The target was an EF-hand domain-containing protein from Psychrobacter, or possibly one domain of it: MNDDTKKKFTLLLEELINNAQPESRQIEINLELNKLSPDPFWSDYIFWSNKYVGEDGSINYEEFFDKISEYPKSNEYKTKSRILELAQKLIIRDFSKISEVDIVNEINKLSPDISWTNYLFVDKTCLNNDGSIDNEKFLNKIFKESWNENFR

The starting design was a 91-residue minibinder: MKKKLNLSEARKESMEKLDEAYEEIIKVAEENGGKYDEEAAERIMERARKEVYELAEKSGNKIPKYEIDRLVNKALDTAENYIKDKFENKQ

The predicted pose of the binder on its target:
Amino acid sequence: MNDDTKKKFTLLLEELINNAQPESRQIEINLELNKLSPDPFWSDYIFWSNKYVGEDGSINYEEFFDKISEYPKSNEYKTKSRILELAQKLIIRDFSKISEVDIVNEINKLSPDISWTNYLFVDKTCLNNDGSIDNEKFLNKIFKESWNENFR
Amino acid sequence: MKKKLNLSEARKESMEKLDEAYEEIIKVAEENGGKYDEEAAERIMERARKEVYELAEKSGNKIPKYEIDRLVNKALDTAENYIKDKFENKQ
């Protein structure tokens, strides 16, 4: 993250935490913080973890920004991003650069859940009403993540 | 700033309440022949949600309600996935 982005994130986070804001403003700030953060789990680290926030409520911004800046470099992000990119090609049947068979083979190698096709094509539990993929639901289903993993 | 006083305690108690609700939902499914009971799960987690709201307010903690709701929904989704993966018969 560059310094300008860090400054904007800090100002918005301080507004969210330190000022009495109506819920509609809180939701607006949250949306902006989500756009600025390279890590989708930033709120877990701020609101539900003791690693980056002291007992007095002070935030260690240096350690926090280091943490969220590492997410795009992680194997986790790269793997999840690749799976979603490939799954999207299957849904829209875009095989212009990679064959259907090669897409399926690659997702099979990346996914810890061998039944991932069922969630998209058989029981369709990870699709939105319009047929698009519910990315968060799909990833949560195939990776079987603990609901409280980031809170220790 | 004093706005963040007792944040650590509110988090810890909140996590305990949500974890207890999570485990209760799983226990209900076990007693229901391994079947996810959506009505029971929603009732159990709604009770926990209200307790977490109260903890946040009583401690002076500034955790937004929408953030509590996000965590509750994550716990609900995870419990459902766990129950269906562990107990439901698959061909």

The site centered on the target's aromatic residues Phe47, Trp48 and Trp147, bordered by polar ones such as Asn30, Asp44 and Lys141. The binder covered it with helix 1, helix 3 and the loop leading into helix 3. All structures were computed, and every effect on binding reflects how a structure predictor rated the interface, not a measurement.

The Y22L mutant scored level with the start, which remained the working design. In helix 1, leucine lay against the target's Trp147 as tyrosine had, suggesting that this contact did not require a ring.

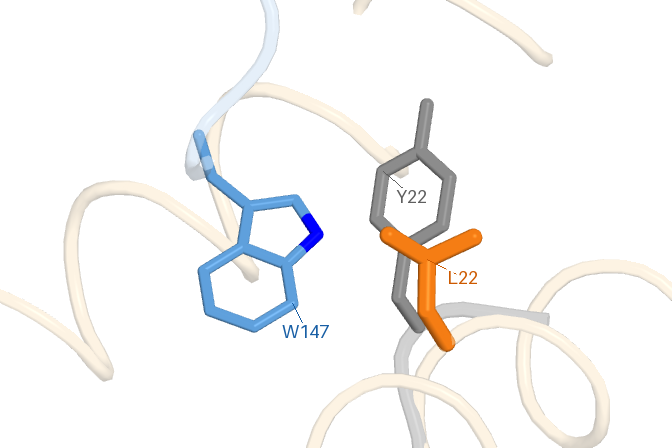
Y22L beside the target's Trp147, with the old side chain gray, the new one orange and target residues blue. In every panel, a dashed line is a polar contact in that particular model; the text goes by what most predictions agree on, which may be fewer bonds.

P64Y was a predicted loss. The loop proline rested on the target's Leu16 and Phe47. Tyrosine kept both and reached Gln26, but the binder's Ile63 left Phe47 and its Tyr66 left Gln26. The larger ring may have displaced its neighbors.

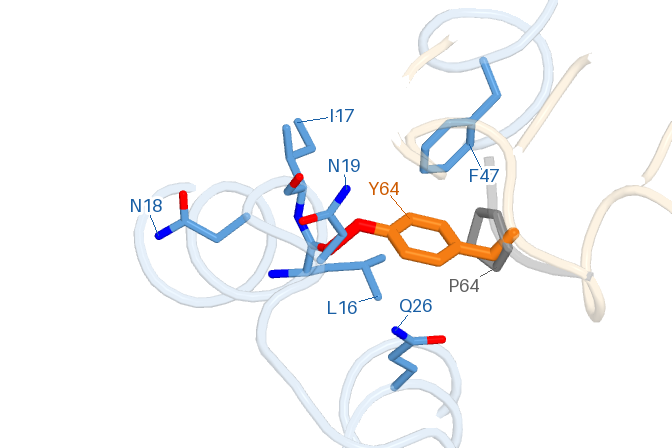
P64Y with the target's Leu16, Gln26 and Phe47.

K74H was expected neither to help nor to hurt. This helix 3 position stayed against the target's Trp147, trading a salt bridge with Asp44 for a hydrogen bond to the Trp147 backbone, apparently an even exchange.

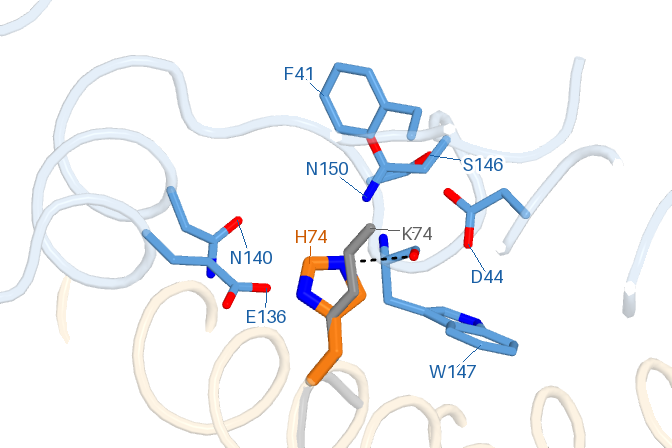
K74H with the target's Asp44 and Trp147.

N81R also made no predicted difference. Farther along helix 3, asparagine had touched the target's Lys141. The longer arginine instead met Lys144 and hydrogen-bonded to the Glu145 backbone.

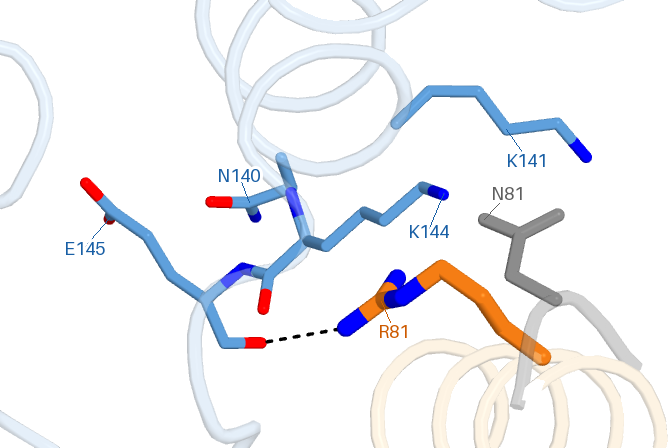
N81R with the target's Lys141, Lys144 and Glu145.

The Y66I mutant tied with the working design. Near the start of helix 3, isoleucine covered the target's Gln26, Ile27 and Asn30 just as tyrosine had, so nonpolar bulk seemed sufficient.

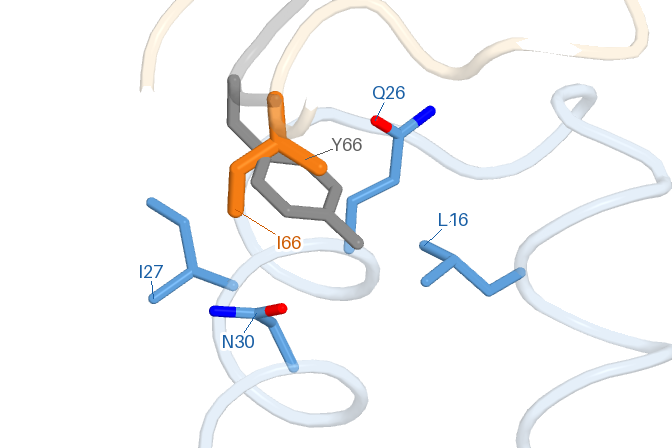
Y66I with the target's Gln26, Ile27 and Asn30.

T78F was superior by the score and became the working design. Threonine in helix 3 had reached only the target's Trp147, whereas phenylalanine also met Asn140, Glu145, Ser146 and Phe151. Filling this space with a larger hydrophobic group probably explained the gain, although hydrogen bonds also shifted around the start of helix 1.

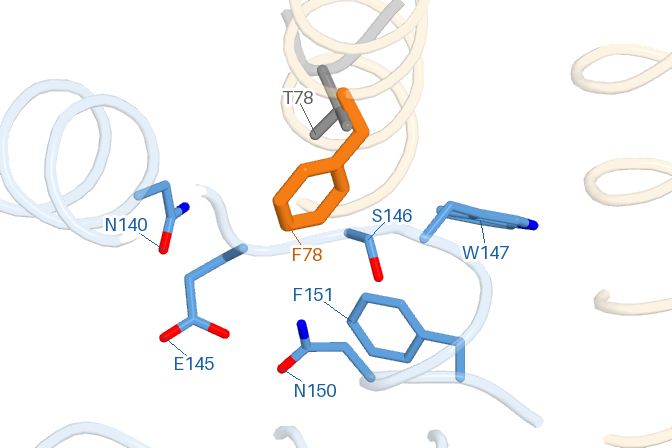
T78F with the target's Asn140, Glu145, Ser146, Trp147 and Phe151.

D77N brought no predicted gain or loss. The helix 3 aspartate had formed a salt bridge with the target's Lys137. Neutral asparagine kept only the packing, suggesting that the charge pair contributed little.

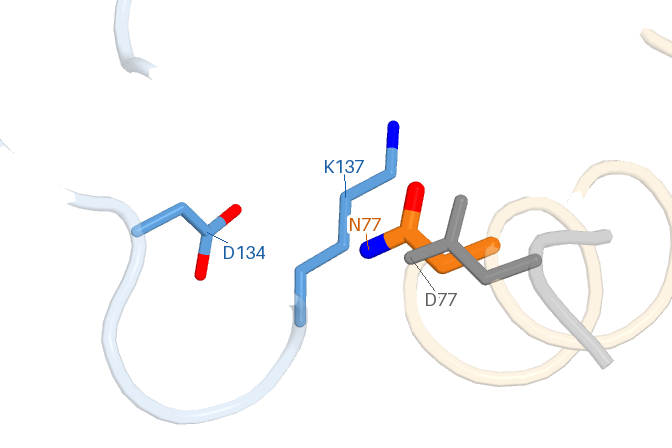
D77N with the target's Asp134 and Lys137.

E23G left the score about where it was. Glutamate in helix 1 had only grazed the target's Asn148 and Arg152, and glycine made no lasting contact, so there was little to lose.

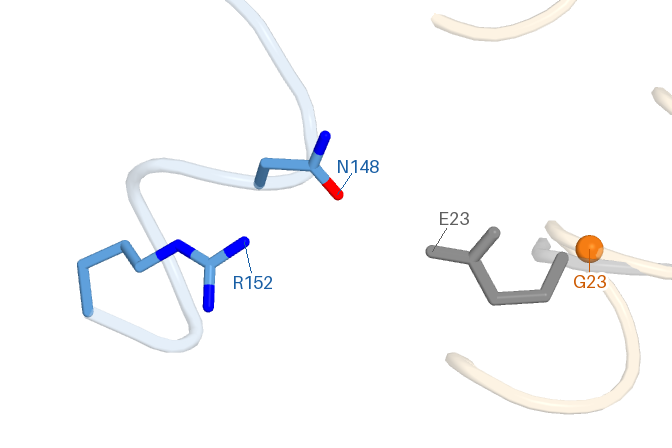
E23G with the target's Asn148 and Arg152.

L7V was likewise neutral by the score. Leucine, early in helix 1, had nestled against the target's Phe47, Val53 and Ile59. Valine instead lay against Asp56 and Gly57, with a backbone-to-backbone hydrogen bond to Glu55. This end of the binder seemed able to settle in more than one way.

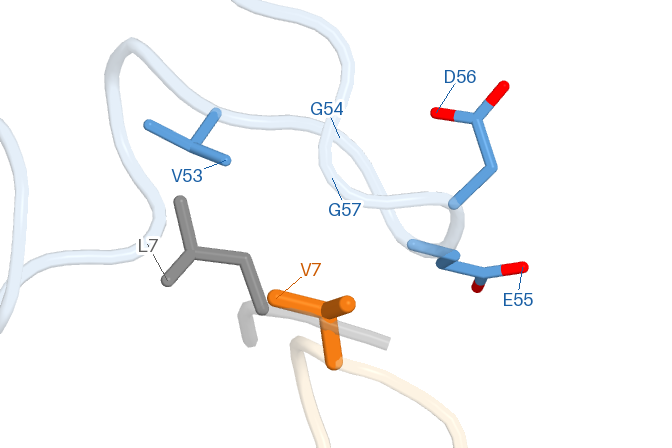
L7V with the target's Val53, Glu55, Asp56 and Gly57, the old binder overlaid on the new pose.

L71Q was a predicted gain and joined T78F in the working design. Leucine in helix 3 had contacted the target's Trp48, Trp147 and Phe151. Glutamine kept only the tryptophans, while the binder's Glu67 and Ile68 stopped packing against Trp48. These contacts did not explain the improvement.

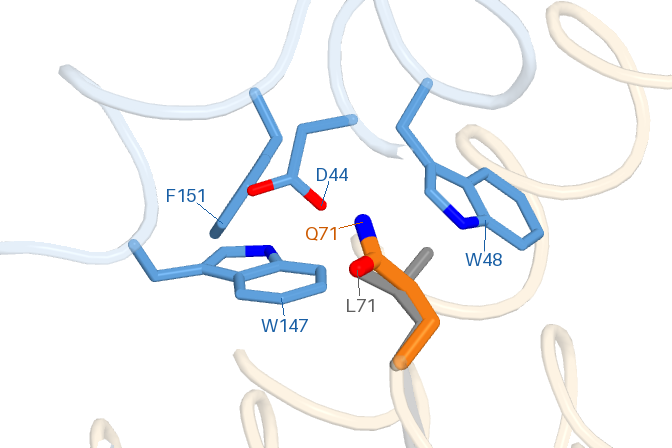
L71Q with the target's Trp48, Trp147 and Phe151.

The R11Y mutant scored on a par with the working design. Arginine in helix 1 had lain along the target's Phe47, Trp48, Ser49 and Asn50. Tyrosine retained all but Phe47, so the positive charge appeared dispensable.

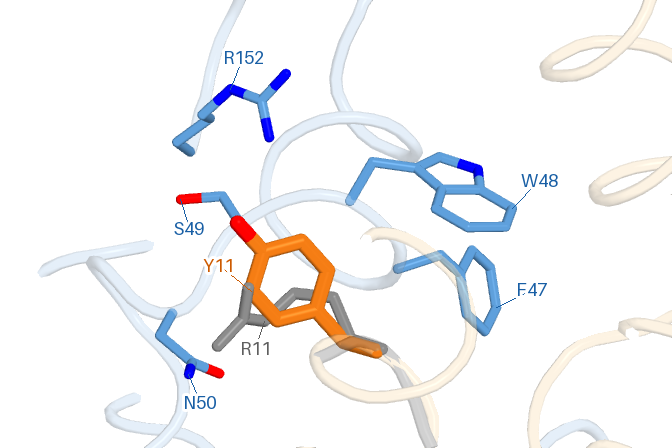
R11Y with the target's Phe47, Trp48, Ser49 and Asn50.

Y22V scored far below the working design. Valine still touched the target's Trp147, but the binder's distant Asn6 lost its hydrogen bonds to the target's Glu55 and Asp56 backbone. Unlike tyrosine and leucine, valine branches at the beta carbon, which suits helices poorly and may have unsettled helix 1.

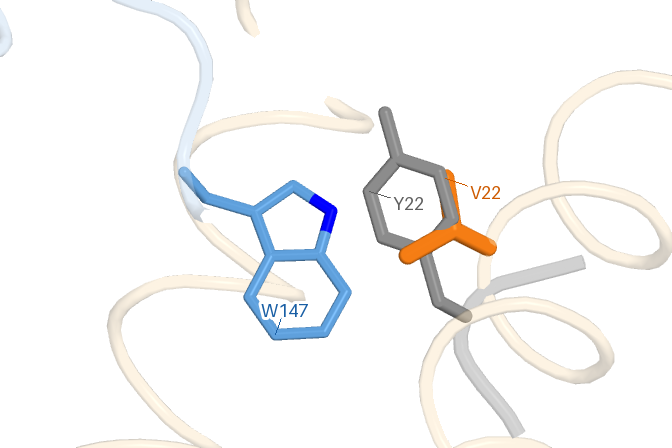
Y22V with the target's Trp147.

I63F was expected to hurt. Both side chains reached from the loop to the target's Phe47 and Trp48. With phenylalanine, some contacts formed elsewhere, but the binder's Met15 left the target's Trp147 and its Asp19 lost a salt bridge to the target's Arg152. The ring may have nudged helix 1 aside.

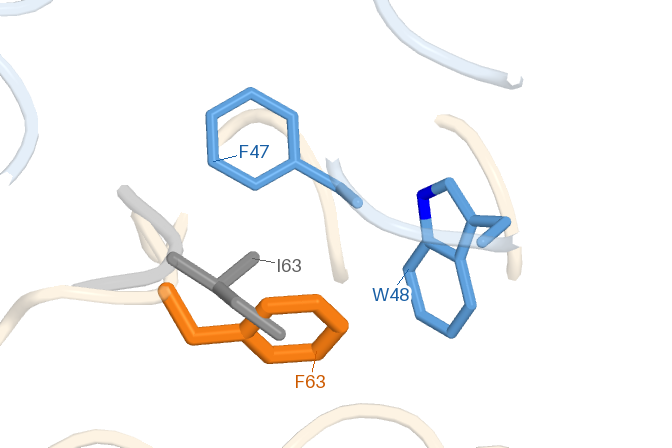
I63F with the target's Phe47 and Trp48.

Y22I was inferior by the score. The contact with the target's Trp147 persisted, and the binder's Asn6 again lost its hydrogen bonds. Isoleucine is also beta-branched, so shape may have mattered more than hydrophobicity, though the tolerated leucine had been tested in an earlier background.

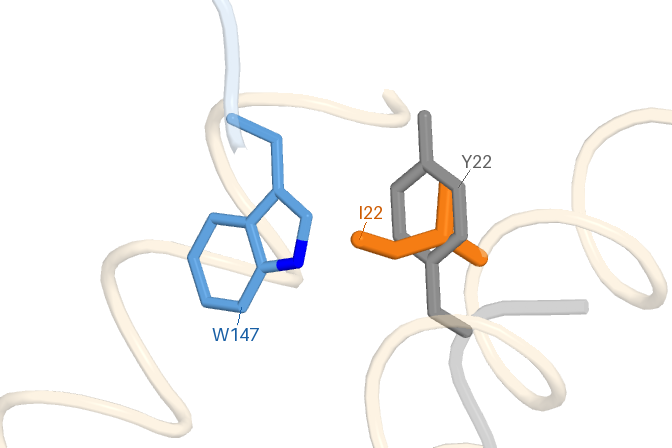
Y22I with the target's Trp147.

P64H was a large predicted loss. Histidine kept the target's Leu16 and Gln26 and added a hydrogen bond to Asn30, but gave up Phe47. Since tyrosine had retained Phe47 and still scored lower, proline's compactness and rigid backbone probably mattered too.

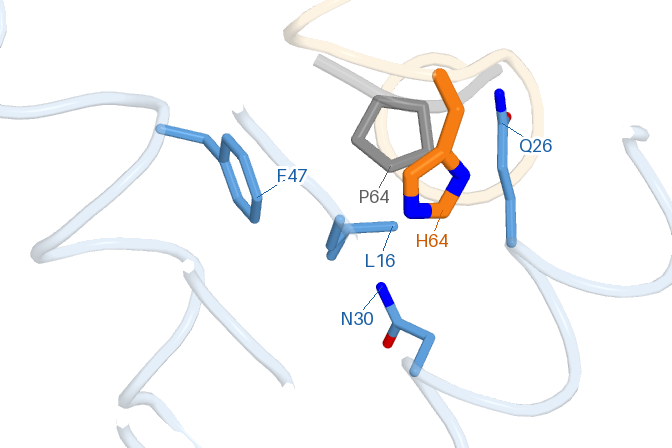
P64H with the target's Leu16, Gln26, Asn30 and Phe47.

D85E had no appreciable predicted effect. Late in helix 3, aspartate had paired with the target's Lys141 and Lys144. Glutamate kept only the Lys144 salt bridge, at no evident cost.

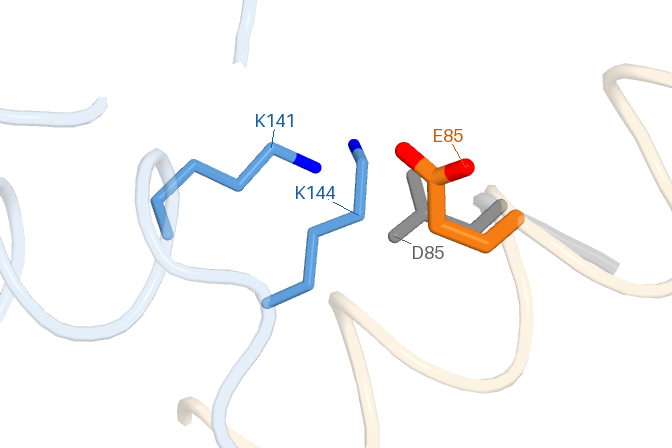
D85E with the target's Lys141 and Lys144.

F78L scored above the working design and was carried forward. Leucine met the target's Asn140, Glu145, Ser146 and Trp147, as phenylalanine had. The binder's Ile68 returned to the target's Trp48, and its Lys74 exchanged salt bridges with the target's Asp44 and Glu136 for packing on Trp147. Leucine may have offered more reach than threonine with an easier fit than phenylalanine.

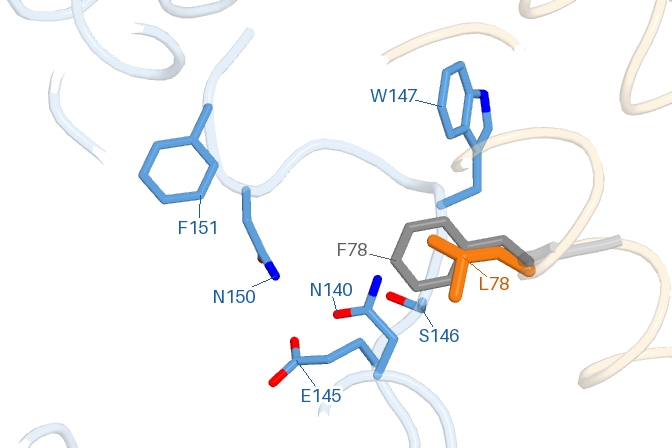
F78L with the target's Asn140, Glu145, Ser146 and Trp147.

The best design overall was therefore L71Q/T78L, far superior to the start by the score, with a confidently predicted interface: MKKKLNLSEARKESMEKLDEAYEEIIKVAEENGGKYDEEAAERIMERARKEVYELAEKSGNKIPKYEIDRQVNKALDLAENYIKDKFENKQ

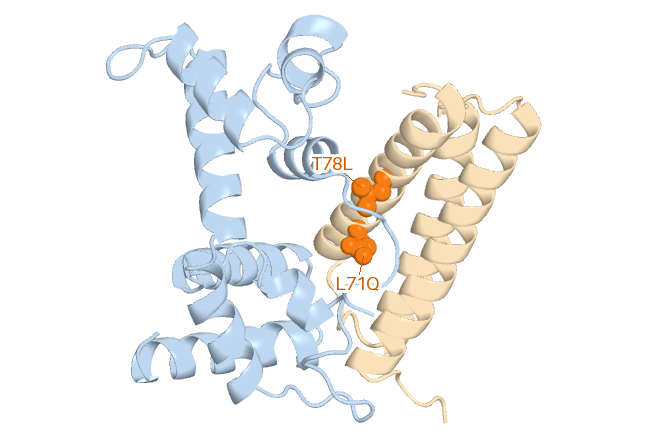
The final complex, with the target pale blue, the binder pale orange and the side chains changed by L71Q/T78L as orange spheres.

Overall, the predictions favored close packing around the target's aromatic residues. The binder's Met15, Leu18, Tyr22, Gln71, Lys74, Ala75 and Leu78 surrounded the target's Trp147, while its Arg11, Ile63, Pro64, Glu67 and Ile68 covered the Phe47 and Trp48 patch. Binder position 78 preferred a sizable hydrophobic side chain, leucine above phenylalanine, and position 71 preferred glutamine to leucine for unclear reasons. Position 22 accepted tyrosine or leucine, and the loop did best with Ile63 and Pro64.

The predictions argued against beta-branched residues at binder position 22 and aromatic rings at 63 or 64. Positions 7, 11, 23, 66, 74, 77, 81 and 85 each tolerated the change tried, and individual salt bridges seemed to count for less than a good fit.